Engineer: The target is the aldehyde-activating protein from Mesorhizobium: MITRRAECSCGQLSAVCSGEIVRISVCHCLDCKRRTGSAFSCNVRFKEGDVSIQGRAADFTRIGEQGGRVSYSFCPDCGTTVHYRIDTQPGVIAIPVGAFADPSFPPPFQSFYHDSRRCEWVEISAEPLAKIG

The starting minibinder is: QTRKERLRWLIRQLAINAEFMGVDLEKEVERLERLLEENDDEESLDRIARAIVAYFILIARETGDYGDDGGSISN

Predicted complex (target, then binder):
Amino acid sequence: MITRRAECSCGQLSAVCSGEIVRISVCHCLDCKRRTGSAFSCNVRFKEGDVSIQGRAADFTRIGEQGGRVSYSFCPDCGTTVHYRIDTQPGVIAIPVGAFADPSFPPPFQSFYHDSRRCEWVEISAEPLAKIG
Amino acid sequence: QTRKERLRWLIRQLAINAEFMGVDLEKEVERLERLLEENDDEESLDRIARAIVAYFILIARETGDYGDDGGSISN
């Protein structure tokens, strides 16, 4: 069993993940770019029961393009988003891959808005990669 | 990590993702597992990789899940 630890920049908010990865994806949508301050987001999903969260979080909620709520939990002390939930996908929790700070983290296998909104200078070298939208 | 190891892991992820999203791909996953075990040549592995990609796209279309924060494909 692989155990993985994600944490905010200051360390007080953390998520310990002990289960199977459900999904690792890159998203090029404009909201993901704005929210992360990056050319794309990269997130992993685990079953809710496989994630143990500790520390204090503040929340930000928005309505996604599918009409469901997306609720991001971030450290109020340092600002790092450590986990988030999407109402249209109950029972999973999403974690920014960067919060693990692990260069050996498994690569993504899906890339959303890959053809329509990806910055031309970004290449995702993972293979195979499902390029969607 | 070898290409076969990567594809084996992805077939497992496909099964997990399909099951969680409520898409029945059990027979398709079993077929891909068998094809991967039976074949080592790059042409066969290319076909398996393309099939895995196609099934992830199928799951996205059937569930409307096209993004990390609730994006949609809309028709």

Analyst: The structures are computed rather than measured, so every effect on binding is a prediction.

Engineer: Does Lys27Ala+Glu37Asp in the binder weaken or strengthen binding?

Analyst: Neither; predicted binding is steady, so the starting design remains the incumbent, our best so far. Both positions lie on helix 2 and make no lasting contact with the target, before or after.

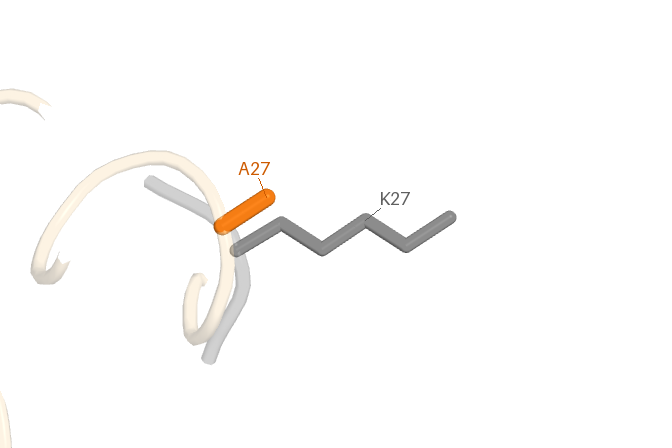
Lys27Ala, with the old side chain gray and the new orange; target residues, blue in other close-ups, are too distant to appear. Throughout, dashed lines are the polar contacts of just the one model drawn; a bond that most other predictions lack is treated as absent in the text.

Engineer: How does Ile16Trp+Tyr66Lys affect recognition of the target?

Analyst: Modelled recognition looks essentially the same, so neither is kept. On helix 1, Trp16 still lies against target Val22 but trades Glu20 for Lys47. In the binder's terminal loop, position 66 moves from target Ile132 to Gln66.

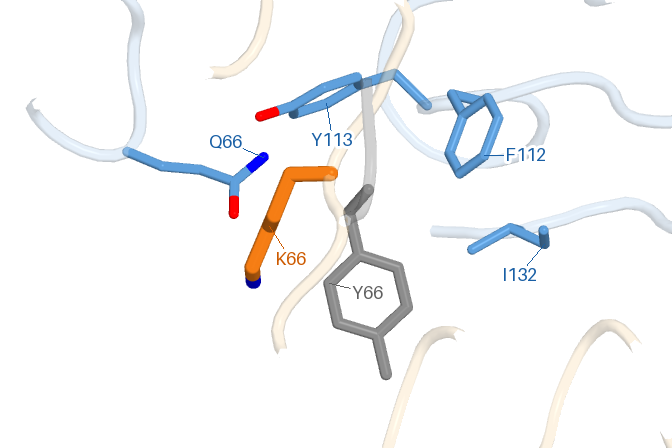
Tyr66Lys beside target Gln66, Phe112, Tyr113 and Ile132.

Engineer: Is Ile57Trp+Asp68Phe an upgrade over the incumbent?

Analyst: No, it's a large predicted downgrade. Loop residue Asp68 forms a salt bridge with target Arg23 and hydrogen bonds with Ser25, Ser41 and Asn43. Phenylalanine occupies that polar site without those bonds, and nearby loop residues lose their links to target Arg23, Arg62 and Gln66. Its bulk may distort the loop, though Trp57 on helix 3, now against target Ile132, could contribute.

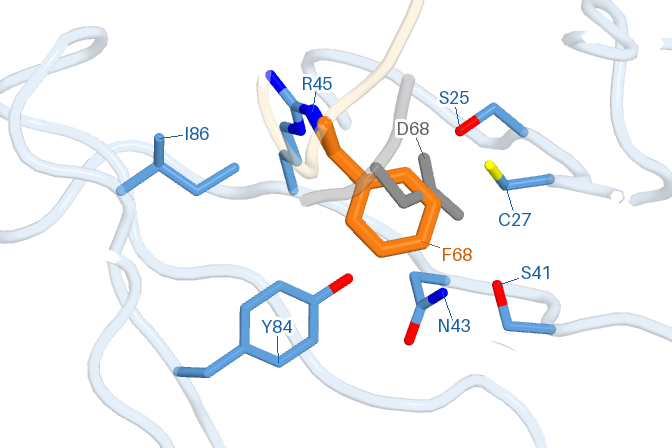
Asp68Phe among target Ser25, Cys27, Ser41, Asn43, Arg45 and Tyr84.

Engineer: What happens when the binder carries Asp68Gly+Asp69Gly?

Analyst: Predicted binding stays about level, and the incumbent stands. Gly68 gives up the whole polar network, while Gly69 retains only a backbone hydrogen bond to target Arg62. Removing Asp69's negative charge from beside target Asp31 may compensate, but the contacts don't fully explain this tolerance.

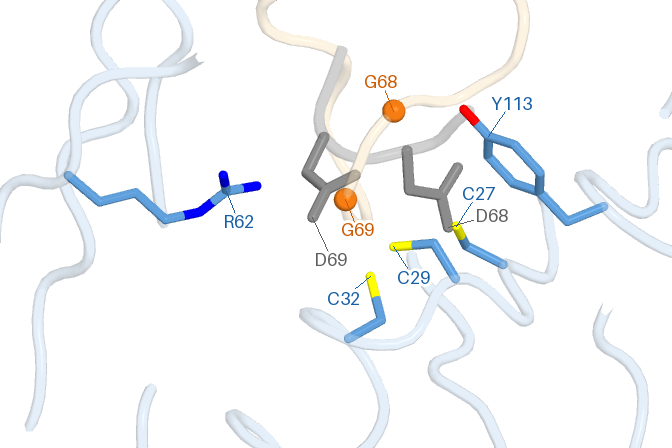
Asp68Gly+Asp69Gly, with the old binder overlaid on the new pose, near target Cys27, Cys32 and Arg62.

Engineer: Could Gln13Ser+Tyr66His boost binding?

Analyst: No, binding is expected to stay level, and neither is adopted. Ser13 on helix 1 preserves the contact with target Phe109. Position 66 exchanges packing against target Ile132 for a backbone hydrogen bond to Tyr113.

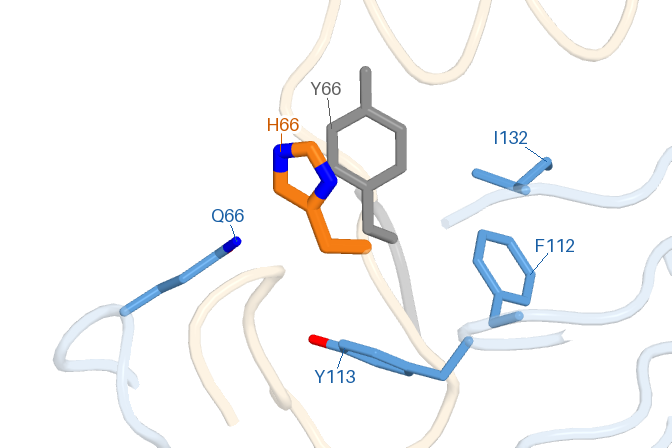
Tyr66His near target Gln66, Phe112, Tyr113 and Ile132.

Engineer: Does binding get worse or better with Asn17Gln+Ser74Asn?

Analyst: Better, by prediction, making this the incumbent. On helix 1, Asn17 only grazes the target, whereas Gln17, one carbon longer, hydrogen-bonds to target Gln110 and the backbone of Val22. That reach is the likely explanation, since loop position 74 has no stable contact either way, but the substitutions aren't tested separately.

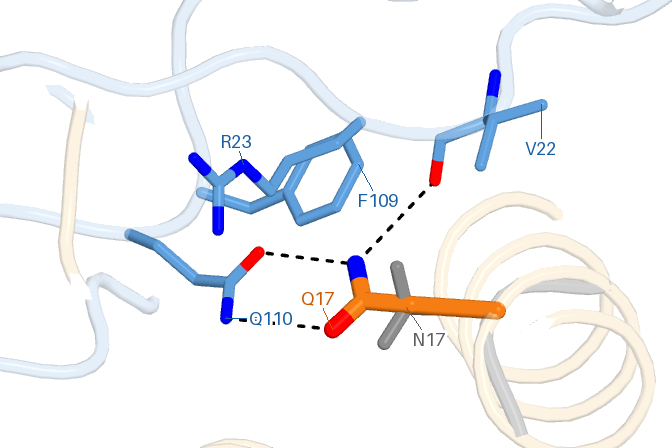
Asn17Gln with target Val22, Arg23, Phe109 and Gln110.

Engineer: Does Tyr66His+Asp69Asn weaken or strengthen binding?

Analyst: It strengthens predicted binding, and both carry forward. His66 meets target Gln66 and bonds through its backbone to Tyr113. Asp69 is scarcely engaged in the previous incumbent, while Asn69 rests against target Cys29 and makes a backbone hydrogen bond to Arg62. A neutral amide may sit more comfortably near target Asp31. His66 brought no gain alongside Ser13, which hints at Asn69 without isolating it.

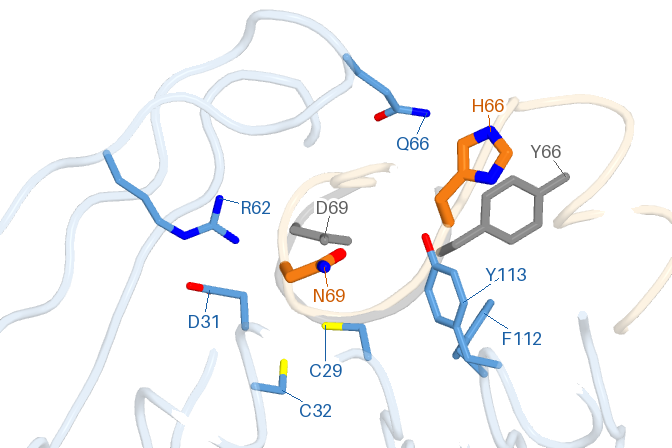
Tyr66His+Asp69Asn near target Cys29, Asp31, Arg62, Gln66 and Tyr113.

Engineer: What does Ala49Val+Asp68Ser do to recognition?

Analyst: Computed recognition suffers, so both are dropped. Val49 on helix 3 still touches target Pro128, but Ser68 forfeits salt bridges to target Arg23 and Arg45. Binder Gln17 also loses its bond to target Val22. The missing charge may matter, yet glycine was tolerated at 68 in an earlier pairing, so the surrounding loop or the valine may count too.

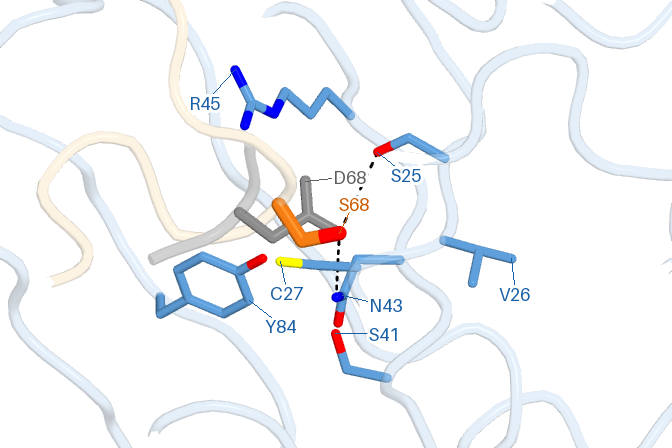
Asp68Ser among target Ser25, Cys27, Asn43, Arg45 and Tyr84.

Engineer: Is Ala60Glu+Asn75Asp an upgrade?

Analyst: No, it's a predicted downgrade, even though Asp75 at the binder's tip gains a salt bridge to target Arg117. Glu60 on helix 3 lies against target Ile132, as alanine did. Placing a charge beside that hydrophobic side chain may cost more than the bridge returns.

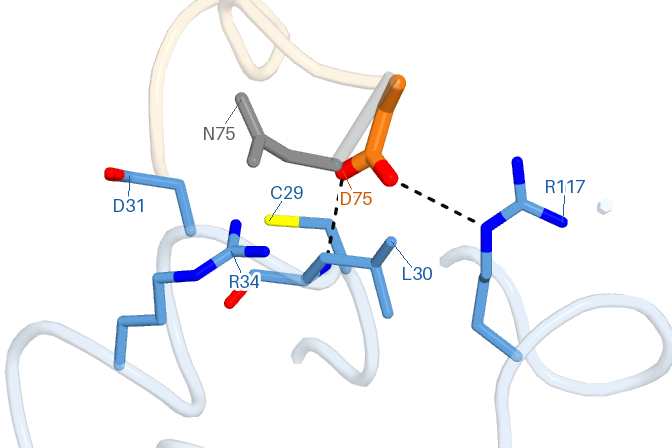
Asn75Asp beside target Cys29, Asp31, Arg34 and Arg117.

Engineer: What happens to binding with Phe20Asp+Gly70Val?

Analyst: It stays about level in the model, leaving the incumbent in place. Position 20 on helix 1 loses its packing against target Lys47, Gly91 and Val92, while the loop's new valine settles against target Gly68, Arg69 and Val70. The loss and gain may cancel.

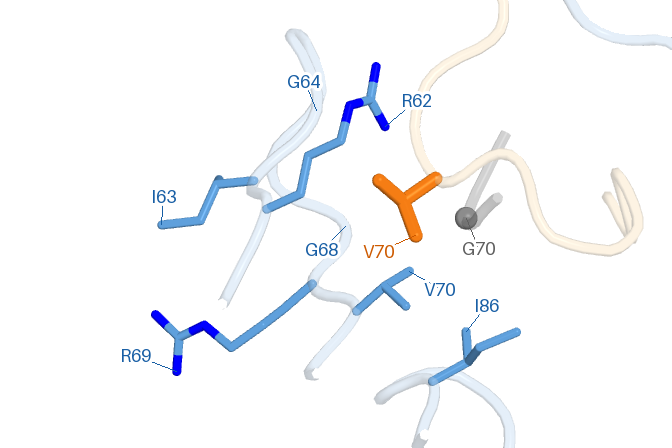
Gly70Val near target Gly68, Arg69 and Val70.

Engineer: Could Leu7Met+Gly67Arg boost binding?

Analyst: No, it's expected to reduce binding sharply. Met7 on helix 1 only brushes target Pro128, where leucine sat snugly. Arg67 makes a backbone hydrogen bond to target Arg23, but its loop neighbours lose contacts with target Phe112, Tyr113 and Cys29. A large cation may fit poorly near the target's arginines, though either substitution could be responsible.

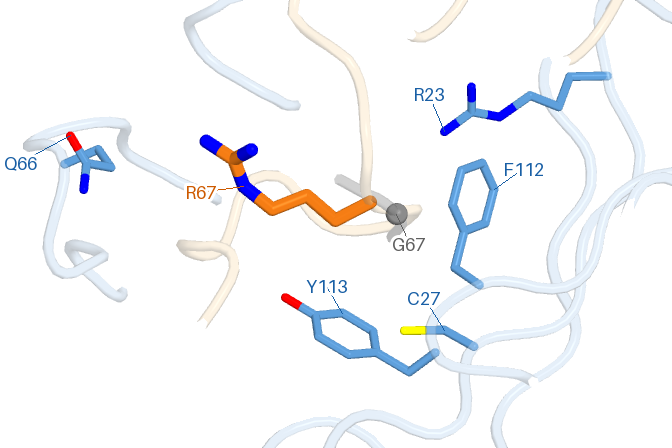
Gly67Arg with target Arg23, Cys27, Phe112 and Tyr113.

Engineer: How does Gln13Pro+Val53Ala affect recognition?

Analyst: Predicted recognition improves, and both join the incumbent. The edited residues actually touch less: Pro13 keeps target Phe109 but loses Ile21, and Ala53 on helix 3 keeps target Ala130 but loses Pro128. The gains lie elsewhere on helix 1, where Arg3 forms a salt bridge with target Glu127, Arg6 bonds to the backbone of target Pro107, and Arg12 leans against target Glu20. Proline often bends a helix, so it may reposition those arginines, perhaps helped by the smaller alanine.

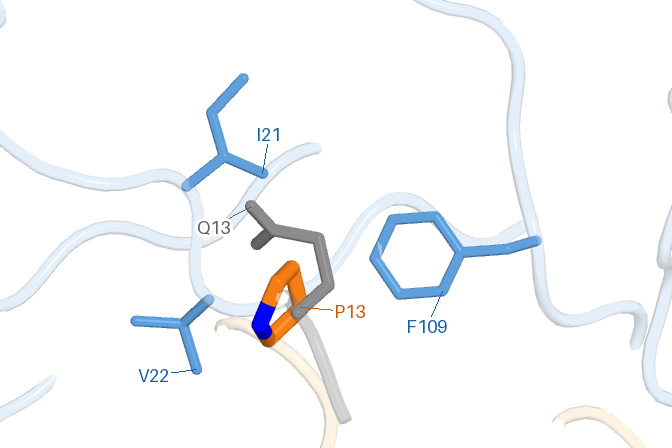
Gln13Pro beside target Ile21, Val22 and Phe109.

Engineer: Is Gln17Leu+Asn74Ile an upgrade over that?

Analyst: No, the prediction is a sideways move, so the incumbent holds. Leu17 replaces hydrogen bonds to target Val22 and Gln110 with packing against Arg23, and Ile74 loses the bond Asn74 now makes to target Glu65. New helix 3 contacts with target Pro128 and Gln110 may compensate.

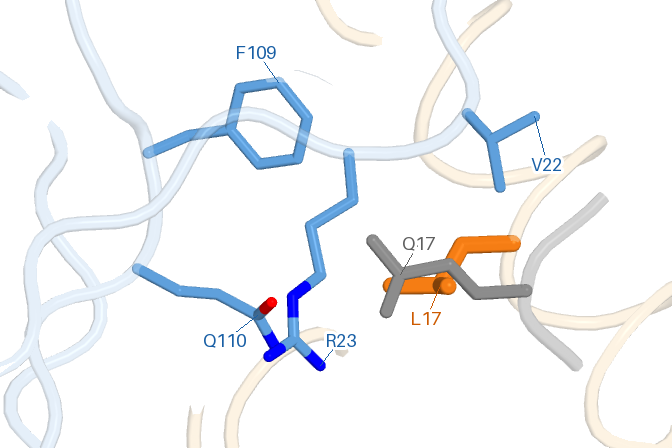
Gln17Leu with target Val22, Arg23, Phe109 and Gln110.

Engineer: What happens when the binder carries His66Lys+Ile73Leu?

Analyst: Computed binding stays roughly level, and neither is retained. Both new side chains touch target Glu65. Position 66 keeps its hydrogen bond to target Tyr113, which uses the binder's backbone and so may tolerate different side chains.

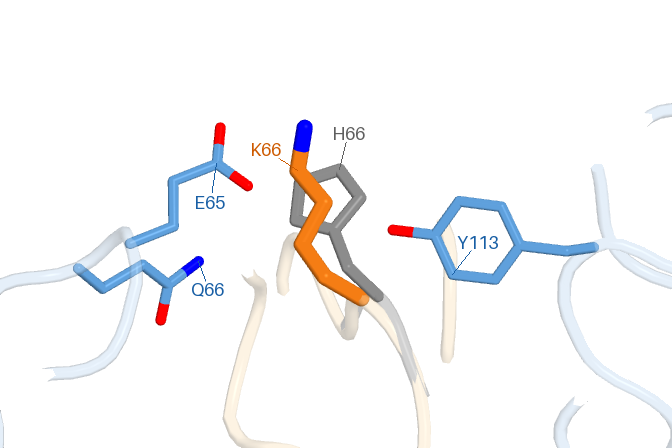
His66Lys near target Glu65, Gln66 and Tyr113.

Engineer: Could Arg12Lys+Gln17Arg boost binding?

Analyst: No, it's predicted to reduce binding. Lys12 still touches target Glu20 but lacks the salt bridge. Arg17 trades bonds to target Val22 and Gln110 for one to Gln89, and brings positive charge close to target Arg23 and Arg45. Repulsion and the lost bridge are both plausible causes.

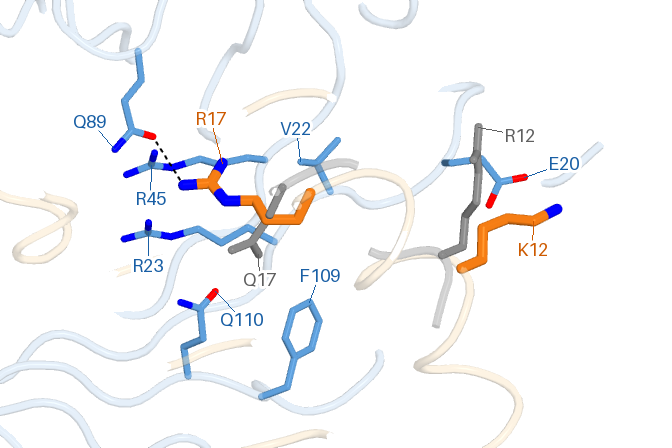
Arg12Lys+Gln17Arg with target Glu20, Val22, Arg23, Arg45 and Gln89.

Engineer: Does binding get worse or better with Pro13Gln+Asn74Ser?

Analyst: Worse, according to the model. Gln13 still meets target Phe109, and Ser74 still bonds to target Glu65. However, binder Arg6 loses its bonds to the backbone of target Pro107 and Pro108, and binder Arg12 loses packing against target Glu20, suggesting a shift in helix 1.

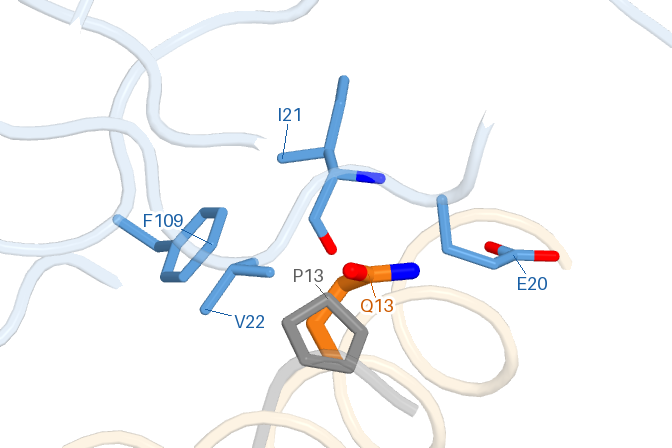
Pro13Gln near target Glu20, Ile21, Val22 and Phe109.

Engineer: Does Pro13Gln+Asn69Asp weaken or strengthen binding?

Analyst: It weakens predicted binding, so the incumbent stays. Asp69 leaves target Cys29 and gains a hydrogen bond to Tyr72, while binder Arg6 and Arg12 lose the same contacts as in the previous trial. That repetition supports a positioning role for Pro13, although it never changes alone.

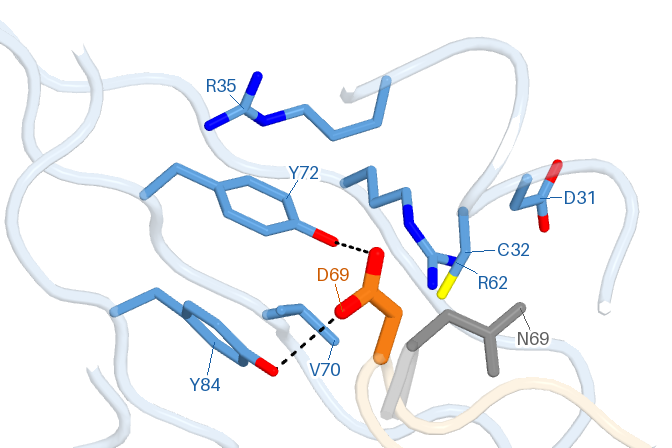
Asn69Asp among target Asp31, Cys32, Arg62 and Tyr72.

Engineer: Which design is best overall?

Analyst: The one combining Asn17Gln+Ser74Asn, Tyr66His+Asp69Asn and Gln13Pro+Val53Ala. It is predicted to bind far better than the start, with a confidently modelled interface.

Its sequence is: QTRKERLRWLIRPLAIQAEFMGVDLEKEVERLERLLEENDDEESLDRIARAIAAYFILIARETGDHGDNGGSINN

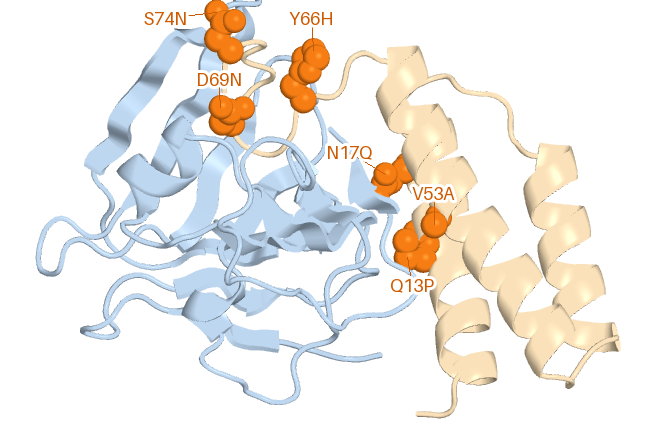
The final complex, with the target pale blue, the binder pale orange and side chains that differ from the start as orange spheres.

Engineer: What does this target want from a binder?

Analyst: The predictions favor hydrophobic cover over the target's Phe109 and its Pro128 to Ile132 stretch, supplied by binder Leu7, Trp9, Leu10, Pro13, Phe56, Ile57 and alanines at 49, 53 and 60. Around that patch, binder arginines at 3, 6 and 12 reach the target's glutamates and backbone. Binder Gln17 links target Val22 and Gln110, though leucine appears tolerable there.

In the binder's loop, they favor Asp65 and Asp68 facing the target's arginines, glycine at 67 and neutral asparagine at 69, while position 66 is permissive. Paired glycines at 68 and 69 are tolerated in the starting design, so even a richly bonded residue needn't be indispensable.

The predictions argue against bulk at 67 or 68, positive charge at 17 and a carboxylate at 60. Each of these preferences is an inference from paired substitutions.